# Fitting a minibinder to a cupin surface

How does a small protein grip a surface that mixes glycine-rich loops, exposed backbone, nonpolar patches and charged side chains? It must cover the greasy parts while replacing the hydrogen bonds that polar groups give up with water. That is the problem posed by this mannose-6-phosphate isomerase-like protein, a cupin from Novosphingobium. All structures and binding outcomes here are model predictions, and experiments might show something different.

The target sequence is: MRLPLIALTLIALPVSAMAQQPPATNAAITVPAADVQAKIAAAQAAVASGKPLPPMELLALAPYRANIEYRTSVGGASTHREENEFFYAIEGSGHLVTGGKLVAEKDGGRNVMGSAIEGGSGRDLAKGDWVMVPAGVAHWFDRIDGRLVLMSIKMPK

The 65-residue binder starts as: MKVREFTEAEERLFERLRAAGDADAIAKVIKDHLEAYSKGEFVVGDYYPLFDMLRSRQDELEERE

Each step makes substitutions in the current lead, the best binder so far. Residues belong to the binder unless identified as the target's.

## The helix faces and the central loop

Is Arg4Ala + Phe14Gln + Met53His predicted to disrupt association with the target? Yes, severely. In the starting design, Arg4 lies against the target's Gly75 and Ser115, while Phe14 in the first helix and Met53 in the third both cover the target's Met113. The variant has no reliable modelled position. Putting polar groups over that methionine is a plausible cause, though the shortening of Arg4 may also matter.

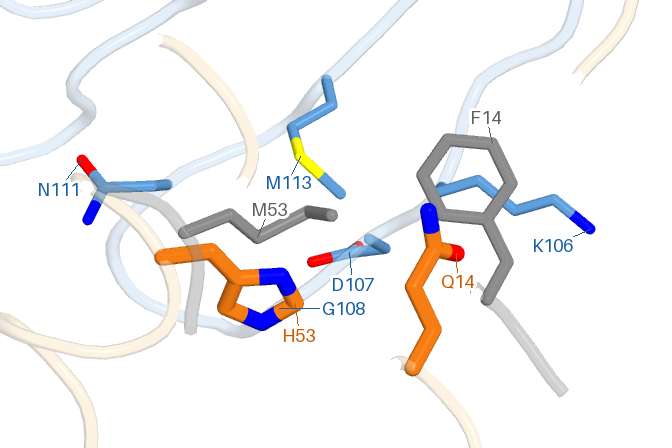
Met53His and Phe14Gln near the target's Lys106, Asn111 and Met113, with old side chains gray, new ones orange and target residues blue. These views use one predicted model apiece and draw its polar contacts as dashes; the text counts only contacts that most of the models share.

Where does Tyr37Met + Glu60Lys stand against the current lead in predicted binding? Far behind. Tyr37, in the second helix, rests on the target's Pro52 and Leu53, which methionine only grazes. Glu60, in the third helix, sits against the target's Arg110, a contact that lysine gives up, perhaps through charge repulsion. The whole binder shifts, and Tyr48 leaves the target's Leu53.

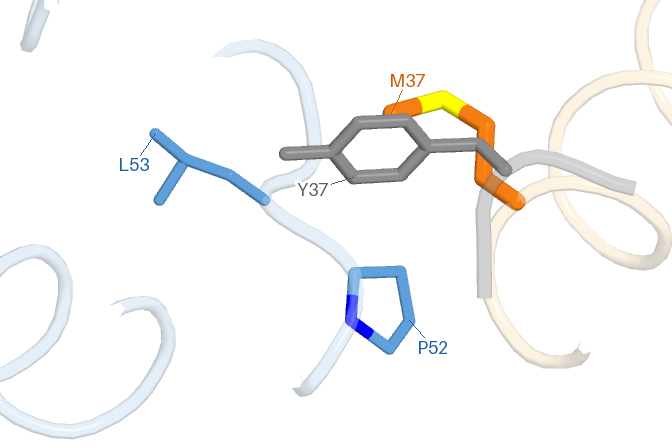
Tyr37Met beside the target's Pro52 and Leu53.

True or false: Tyr37Val + Asp46Asn boosts predicted affinity. True, and the variant becomes the current lead. Val37 only brushes the target's Pro52. In the central loop, Asn46 keeps aspartate's hydrogen bond to the target's Gly76 backbone and adds contact with its Met113. Tyr47 also gains a hydrogen bond to the target's Leu53 backbone. A neutral amide may be easier to bury than a carboxylate, but neither substitution is tested alone.

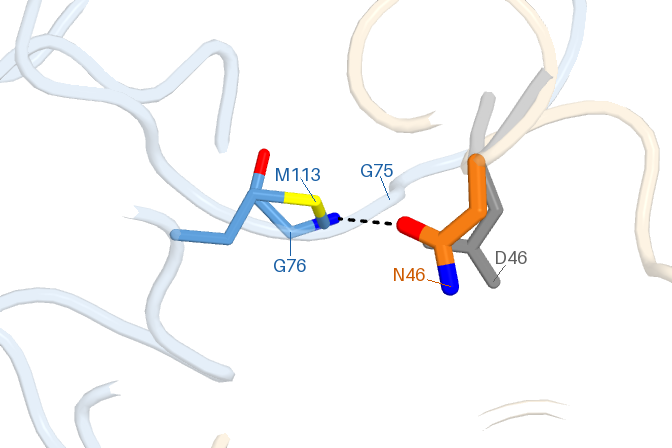
Asp46Asn with the target's Gly75, Gly76 and Met113.

Does Met53Tyr + Arg57Lys retain, exceed or fall short of the current lead's predicted binding? It falls far short. Met53 fits against the target's Gly108, Asn111, Val112 and Met113. Tyrosine loses the middle two and reaches the target's Lys106 and Asp107 as the binder moves. Position 57 hardly meets the target with either side chain, so the rigid ring is the likelier problem.

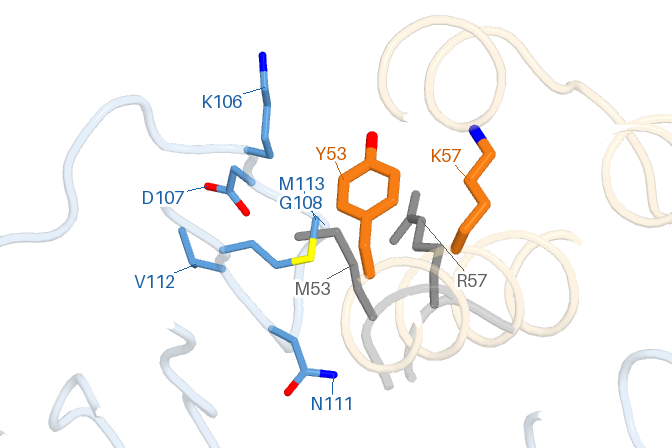
Met53Tyr and Arg57Lys beside the target loop from Lys106 to Met113.

What does Phe14Met + Ser38Asn + Pro49Ala do to predicted binding strength? It lowers it sharply. Met14 keeps phenylalanine's contact with the target's Lys106 but misses its Met113, and Asn38 loses a faint touch on the target's Pro52. Ala49 still reaches the target's Met113, yet Gly45 and Tyr47 lose their hydrogen bonds to the target. Removing the rigid proline that begins the third helix may loosen the adjoining loop.

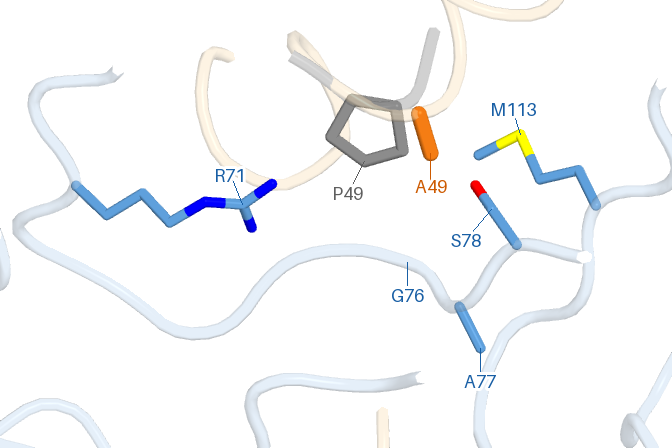
Pro49Ala with the target's Gly76, Ala77 and Met113.

Does Asn46Leu + Tyr47Val improve predicted binding? No, it makes it much worse. Leucine lies on the target's Gly75 but has no side-chain group to replace asparagine's hydrogen bond to the target's Gly76. Valine loses tyrosine's hydrogen bond and most of its contact with the target's Leu53. Gly45 also lets go of the target's Ser73, leaving the loop with fewer polar attachments.

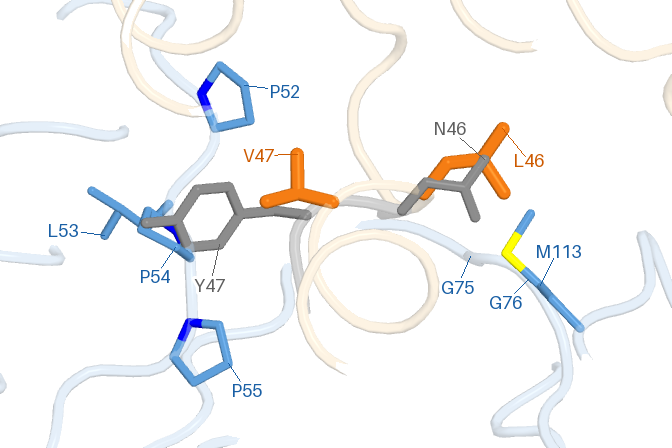
Asn46Leu and Tyr47Val with the target's Leu53, Pro54, Gly75 and Gly76.

## The first helix, the loops and their neighbors

Is Glu11Arg + Leu17Ala + Leu50His expected to disrupt association? Yes, badly. Glu11 forms a salt bridge with the target's Lys106, Leu17 touches its Gly108, and Leu50 covers its Met113. The variant cannot be placed with confidence. Arginine would face a like charge and histidine would bring polarity to a greasy patch, so there is more than one likely cause.

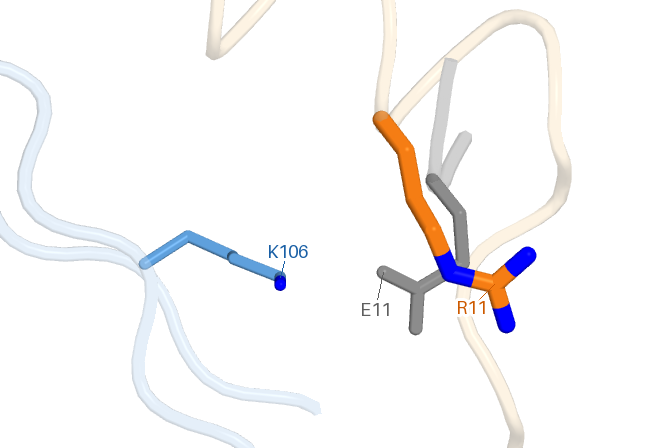
Glu11Arg beside the target's Lys106.

How does Val37Leu + Asn46Asp compare with the current lead in modelled binding? It falls behind. Leu37 makes fuller contact with the target's Pro52, but Asp46 rests on the target's Gly75 without asparagine's hydrogen bond or its contact with the target's Met113. Since aspartate makes that bond in the starting design, the surroundings probably matter too. The result fits a preference for asparagine without proving it.

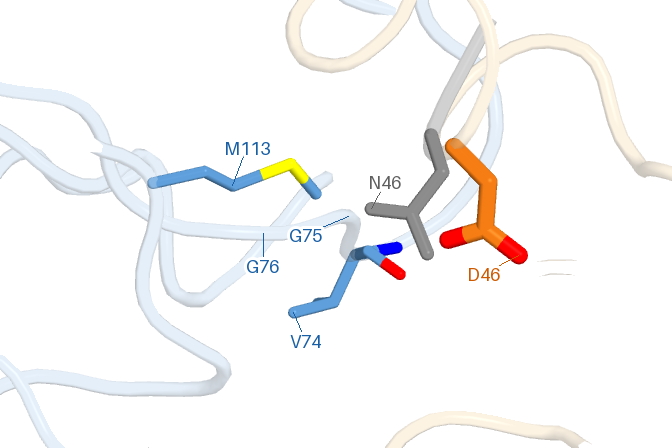
Asn46Asp with the target's Gly75, Gly76 and Met113.

True or false: Phe14Asn + Val44Ile + Met53Leu raises predicted affinity. False; it drops steeply, and no dependable binding arrangement emerges. Val44 has only glancing contacts in the current lead, whereas Phe14 and Met53 both cover the target's Met113. Asparagine cannot supply a ring's broad nonpolar face, and branched leucine may not fit where flexible methionine does.

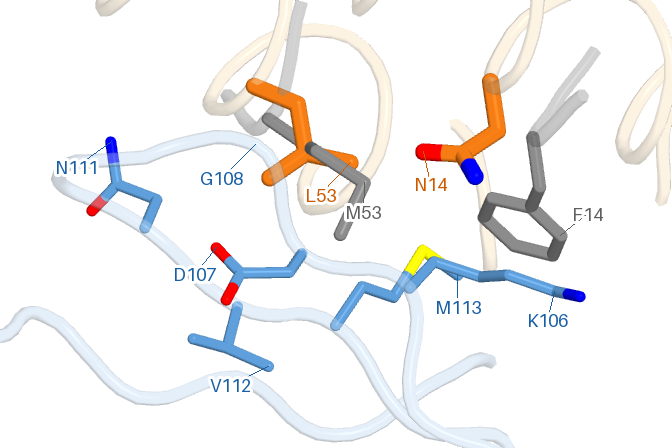
Phe14Asn and Met53Leu near the target's Lys106, Asn111 and Met113.

Does Met1Gly + Arg16Gln + Tyr47Glu match, exceed or fall short of the current lead's predicted binding? It exceeds it and becomes the current lead. Gly1 gives up methionine's contact with the target's Trp140, Glu47 gives up tyrosine's hold on the target's Leu53, and position 16 stays clear of the interface.

The gains appear elsewhere. Val3 meets the target's Val103, and Arg4 touches its Gly75 and bonds to its Ser115 backbone. Gly45 switches its hydrogen bond to the target's Thr72, and Asn46 to the target's Ser73 and Val74. This rearrangement may explain the benefit, though no single substitution can be credited. Tyr47 is evidently dispensable, which casts more suspicion on the earlier Asn46Leu.

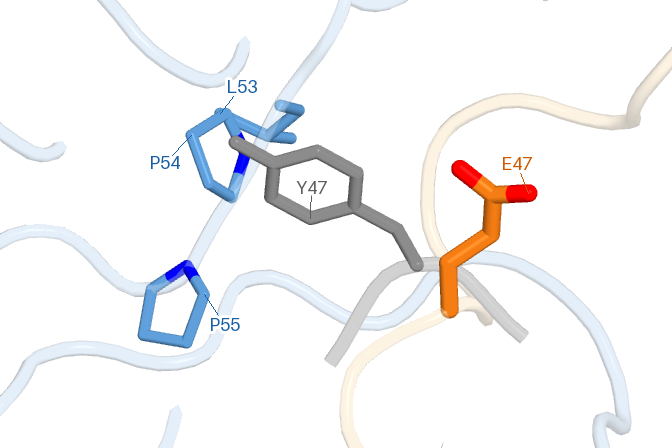
Tyr47Glu with the target's Leu53, Pro54 and Pro55.

How does Phe6Tyr + Leu34Phe + Glu60Met affect predicted binding strength? It weakens it greatly. Phe6, in the N-terminal loop, nestles among the target's Ala104, Lys106, Met113, Gly114 and Ser115. Leu34 touches the target's Pro52, and Glu60 its Arg110. Added bulk or the loss of a complementary charge could be responsible, but the variant's placement is too uncertain for contacts to decide.

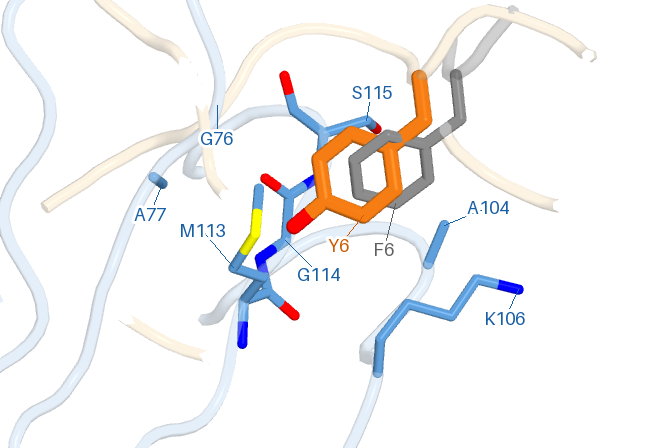
Phe6Tyr, overlaid on the current lead's pose, with the target's Ala104, Lys106, Met113 and Ser115.

## Around the target's Glu69 to Gly75 stretch

Does Asn46Asp + Tyr48Arg + Leu50Ile improve modelled binding? No, it is far worse, with no trustworthy placement. Tyr48, early in the third helix, spans the target's Pro54, Pro55 and Glu69 to Arg71, and bonds to its Tyr70 backbone. Arginine would replace that ring with a positive charge beside the target's Arg71. Aspartate would remove the hydrogen-bond donor at position 46, and isoleucine would reshape the contact with the target's Met113.

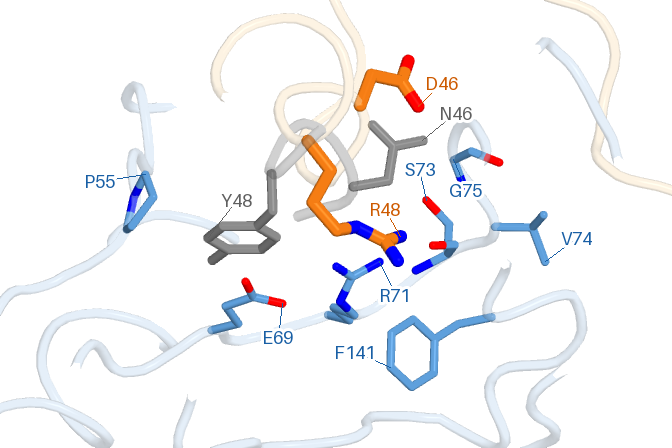
Tyr48Arg and Asn46Asp, overlaid on the current lead's pose, with the target's Glu69, Arg71, Ser73 and Val74.

Is Gly45Ala + Glu63Gln predicted to disrupt association? Yes, strongly. Gly45 makes a backbone-to-backbone hydrogen bond with the target's Thr72, while alanine makes no lasting contact. The loop may need glycine's small size or conformational freedom. Near the binder's C-terminus, Gln63 reduces a salt bridge with the target's Arg110 to a neutral hydrogen bond, which could add to the loss.

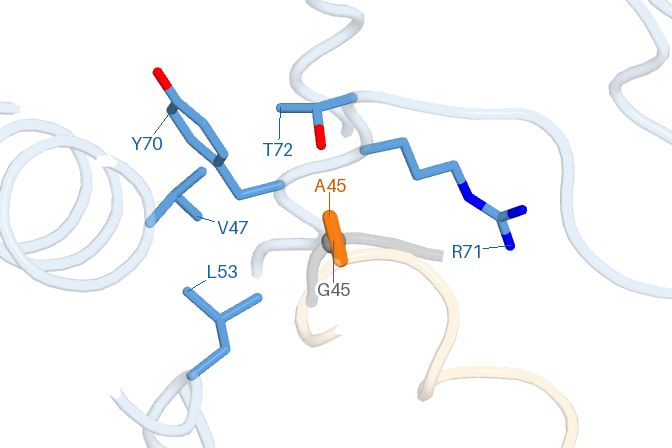
Gly45Ala with the target's Arg71 and Thr72.

Where does Gly45Ala + Tyr48Met stand in predicted binding? Far behind the current lead. Ala45 again lacks the bond to the target's Thr72. Met48 touches the target's Asn67 and Glu69 but abandons both prolines and the backbone bond that tyrosine makes. A new salt bridge from Asp59 to the target's Arg65 does not make up the difference.

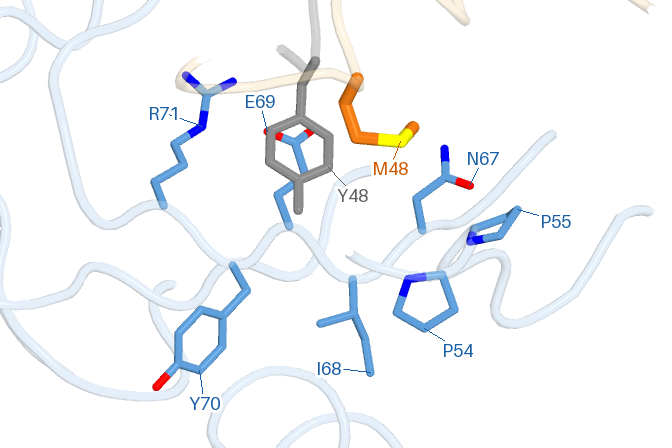
Tyr48Met with the target's Pro54, Pro55, Asn67, Glu69 and Tyr70.

True or false: Leu34Ala + Tyr48Phe + Leu50Tyr boosts predicted affinity. False; it falls a long way. Phe48 stays on the target's Glu69 to Arg71 but lacks the hydroxyl that bonds to the backbone there, and both it and Phe51 leave the target's Pro54 and Pro55. Ala34 scarcely reaches the target's Pro52, while Tyr50 still covers its Met113. The hydroxyl may position the ring, although this step does not isolate it.

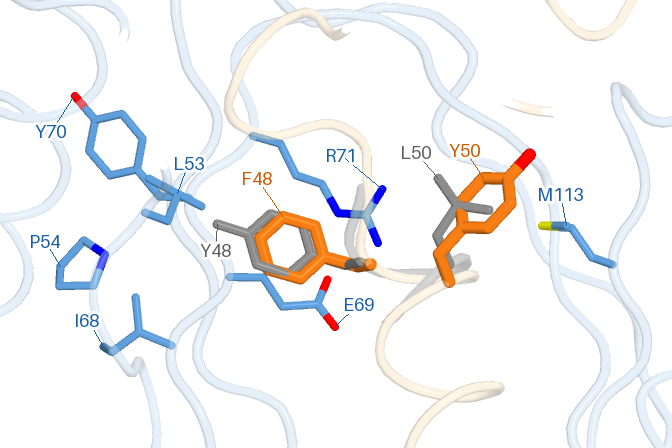
Tyr48Phe and Leu50Tyr with the target's Glu69, Tyr70, Arg71 and Met113.

## The proline-rich patch and the N-terminal loop

Does Ser38Lys + Val44Ile retain, exceed or fall short of the current lead's expected binding? It falls short. Position 38 remains marginal. Ile44 keeps valine's backbone bond to the target's Thr72 and its contacts with the target's Val47, Lys51 and Leu53, losing only the target's Gly50. Leu34 slips off the target's Pro52, and Arg4 loses a bond to its Ser115. The small local changes do not clearly explain the decline.

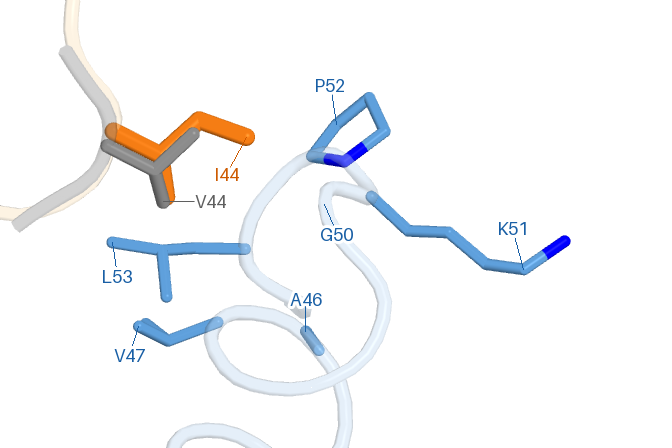
Val44Ile with the target's Val47, Gly50, Lys51 and Leu53.

What is the predicted impact of Arg4His + Phe6Tyr + Tyr48Ala on binding strength? A large decrease. His4 keeps a backbone bond to the target's Ser115 but loses its Trp140. Tyr6 preserves phenylalanine's contacts and adds hydrogen bonds to the target's Ala104 and Ser115 backbones. Ala48, however, retains only a faint touch on the target's Arg71, making the missing ring the leading suspect.

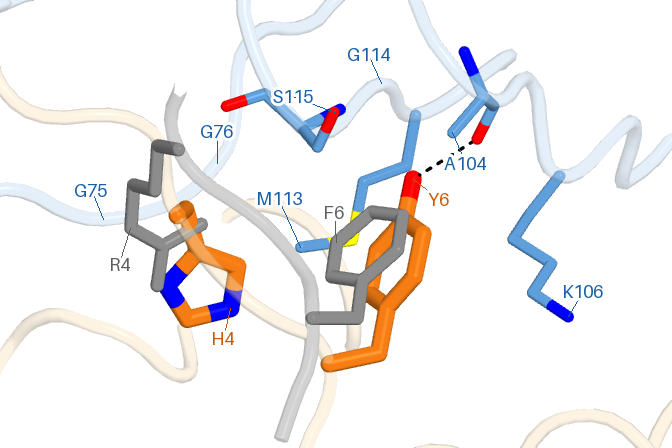
Arg4His and Phe6Tyr with the target's Gly75, Ala104, Met113 and Ser115.

Does Arg4Tyr + Phe51Tyr improve predicted binding? No, it makes it worse. Tyr4 keeps the backbone bond to the target's Ser115 but loses arginine's side-chain bond there and its contact with the target's Trp140. Phe51, in the third helix, lies on the target's Pro54 and Pro55, whereas Tyr51 makes no stable contact. A hydroxyl may be unwelcome against those nonpolar rings.

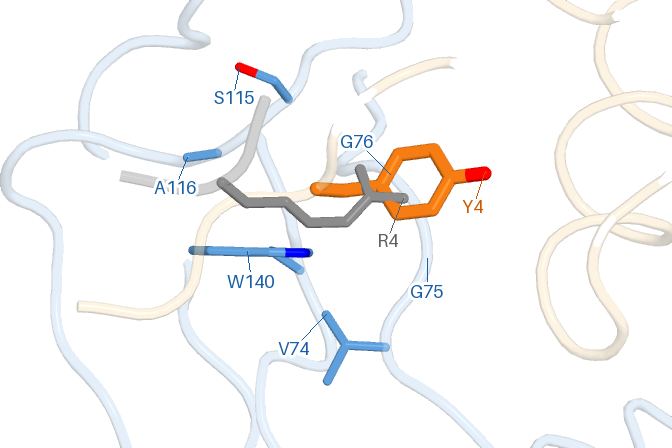
Arg4Tyr with the target's Gly75, Ser115 and Trp140.

## The assembled interface

The best design overall carries Tyr37Val + Asp46Asn and Met1Gly + Arg16Gln + Tyr47Glu. It is predicted to bind far better than the starting design, with a confidently modelled interface.

Its sequence is: GKVREFTEAEERLFEQLRAAGDADAIAKVIKDHLEAVSKGEFVVGNEYPLFDMLRSRQDELEERE

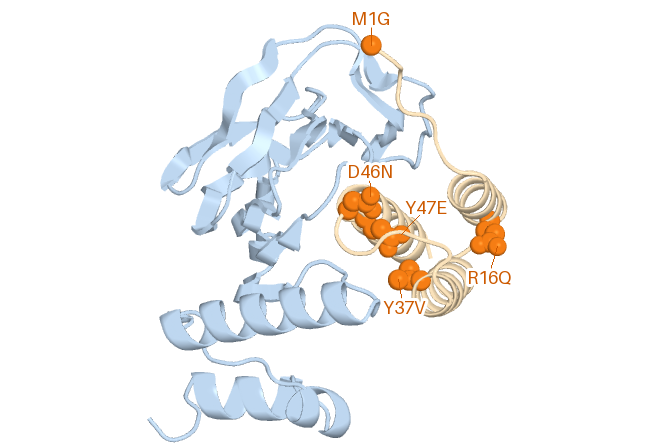
The final complex, with the target pale blue, the binder pale orange and side chains that differ from the start as orange spheres.

What does this target want from a binder? Because substitutions come in groups, preferences at single positions are inferences. The predictions favor nonpolar cover over the target's Met113, supplied by Phe6, Phe14, Pro49, Leu50 and a flexible Met53. They also favor aliphatic Leu34, Val37 and Val44 along the target's Val47 to Leu53 stretch, with Phe51 on the prolines that follow.

The target's exposed backbone calls for well-placed hydrogen bonds: Tyr48, offering both ring and hydroxyl, to its Tyr70; Gly45 to its Thr72; neutral Asn46 to its Ser73 and Val74; and Arg4 to its Ser115. At the rim, the predictions favor Glu11 opposite the target's Lys106, and Glu60 and Glu63 opposite its Arg110.

They argue against polar residues over the target's Met113, reversed or neutralized rim charges, a side chain at position 45 and any of the tested replacements for Tyr48. Positions 1 and 47 need no target contact, and extra contacts elsewhere are not expected to make up for losing these anchors.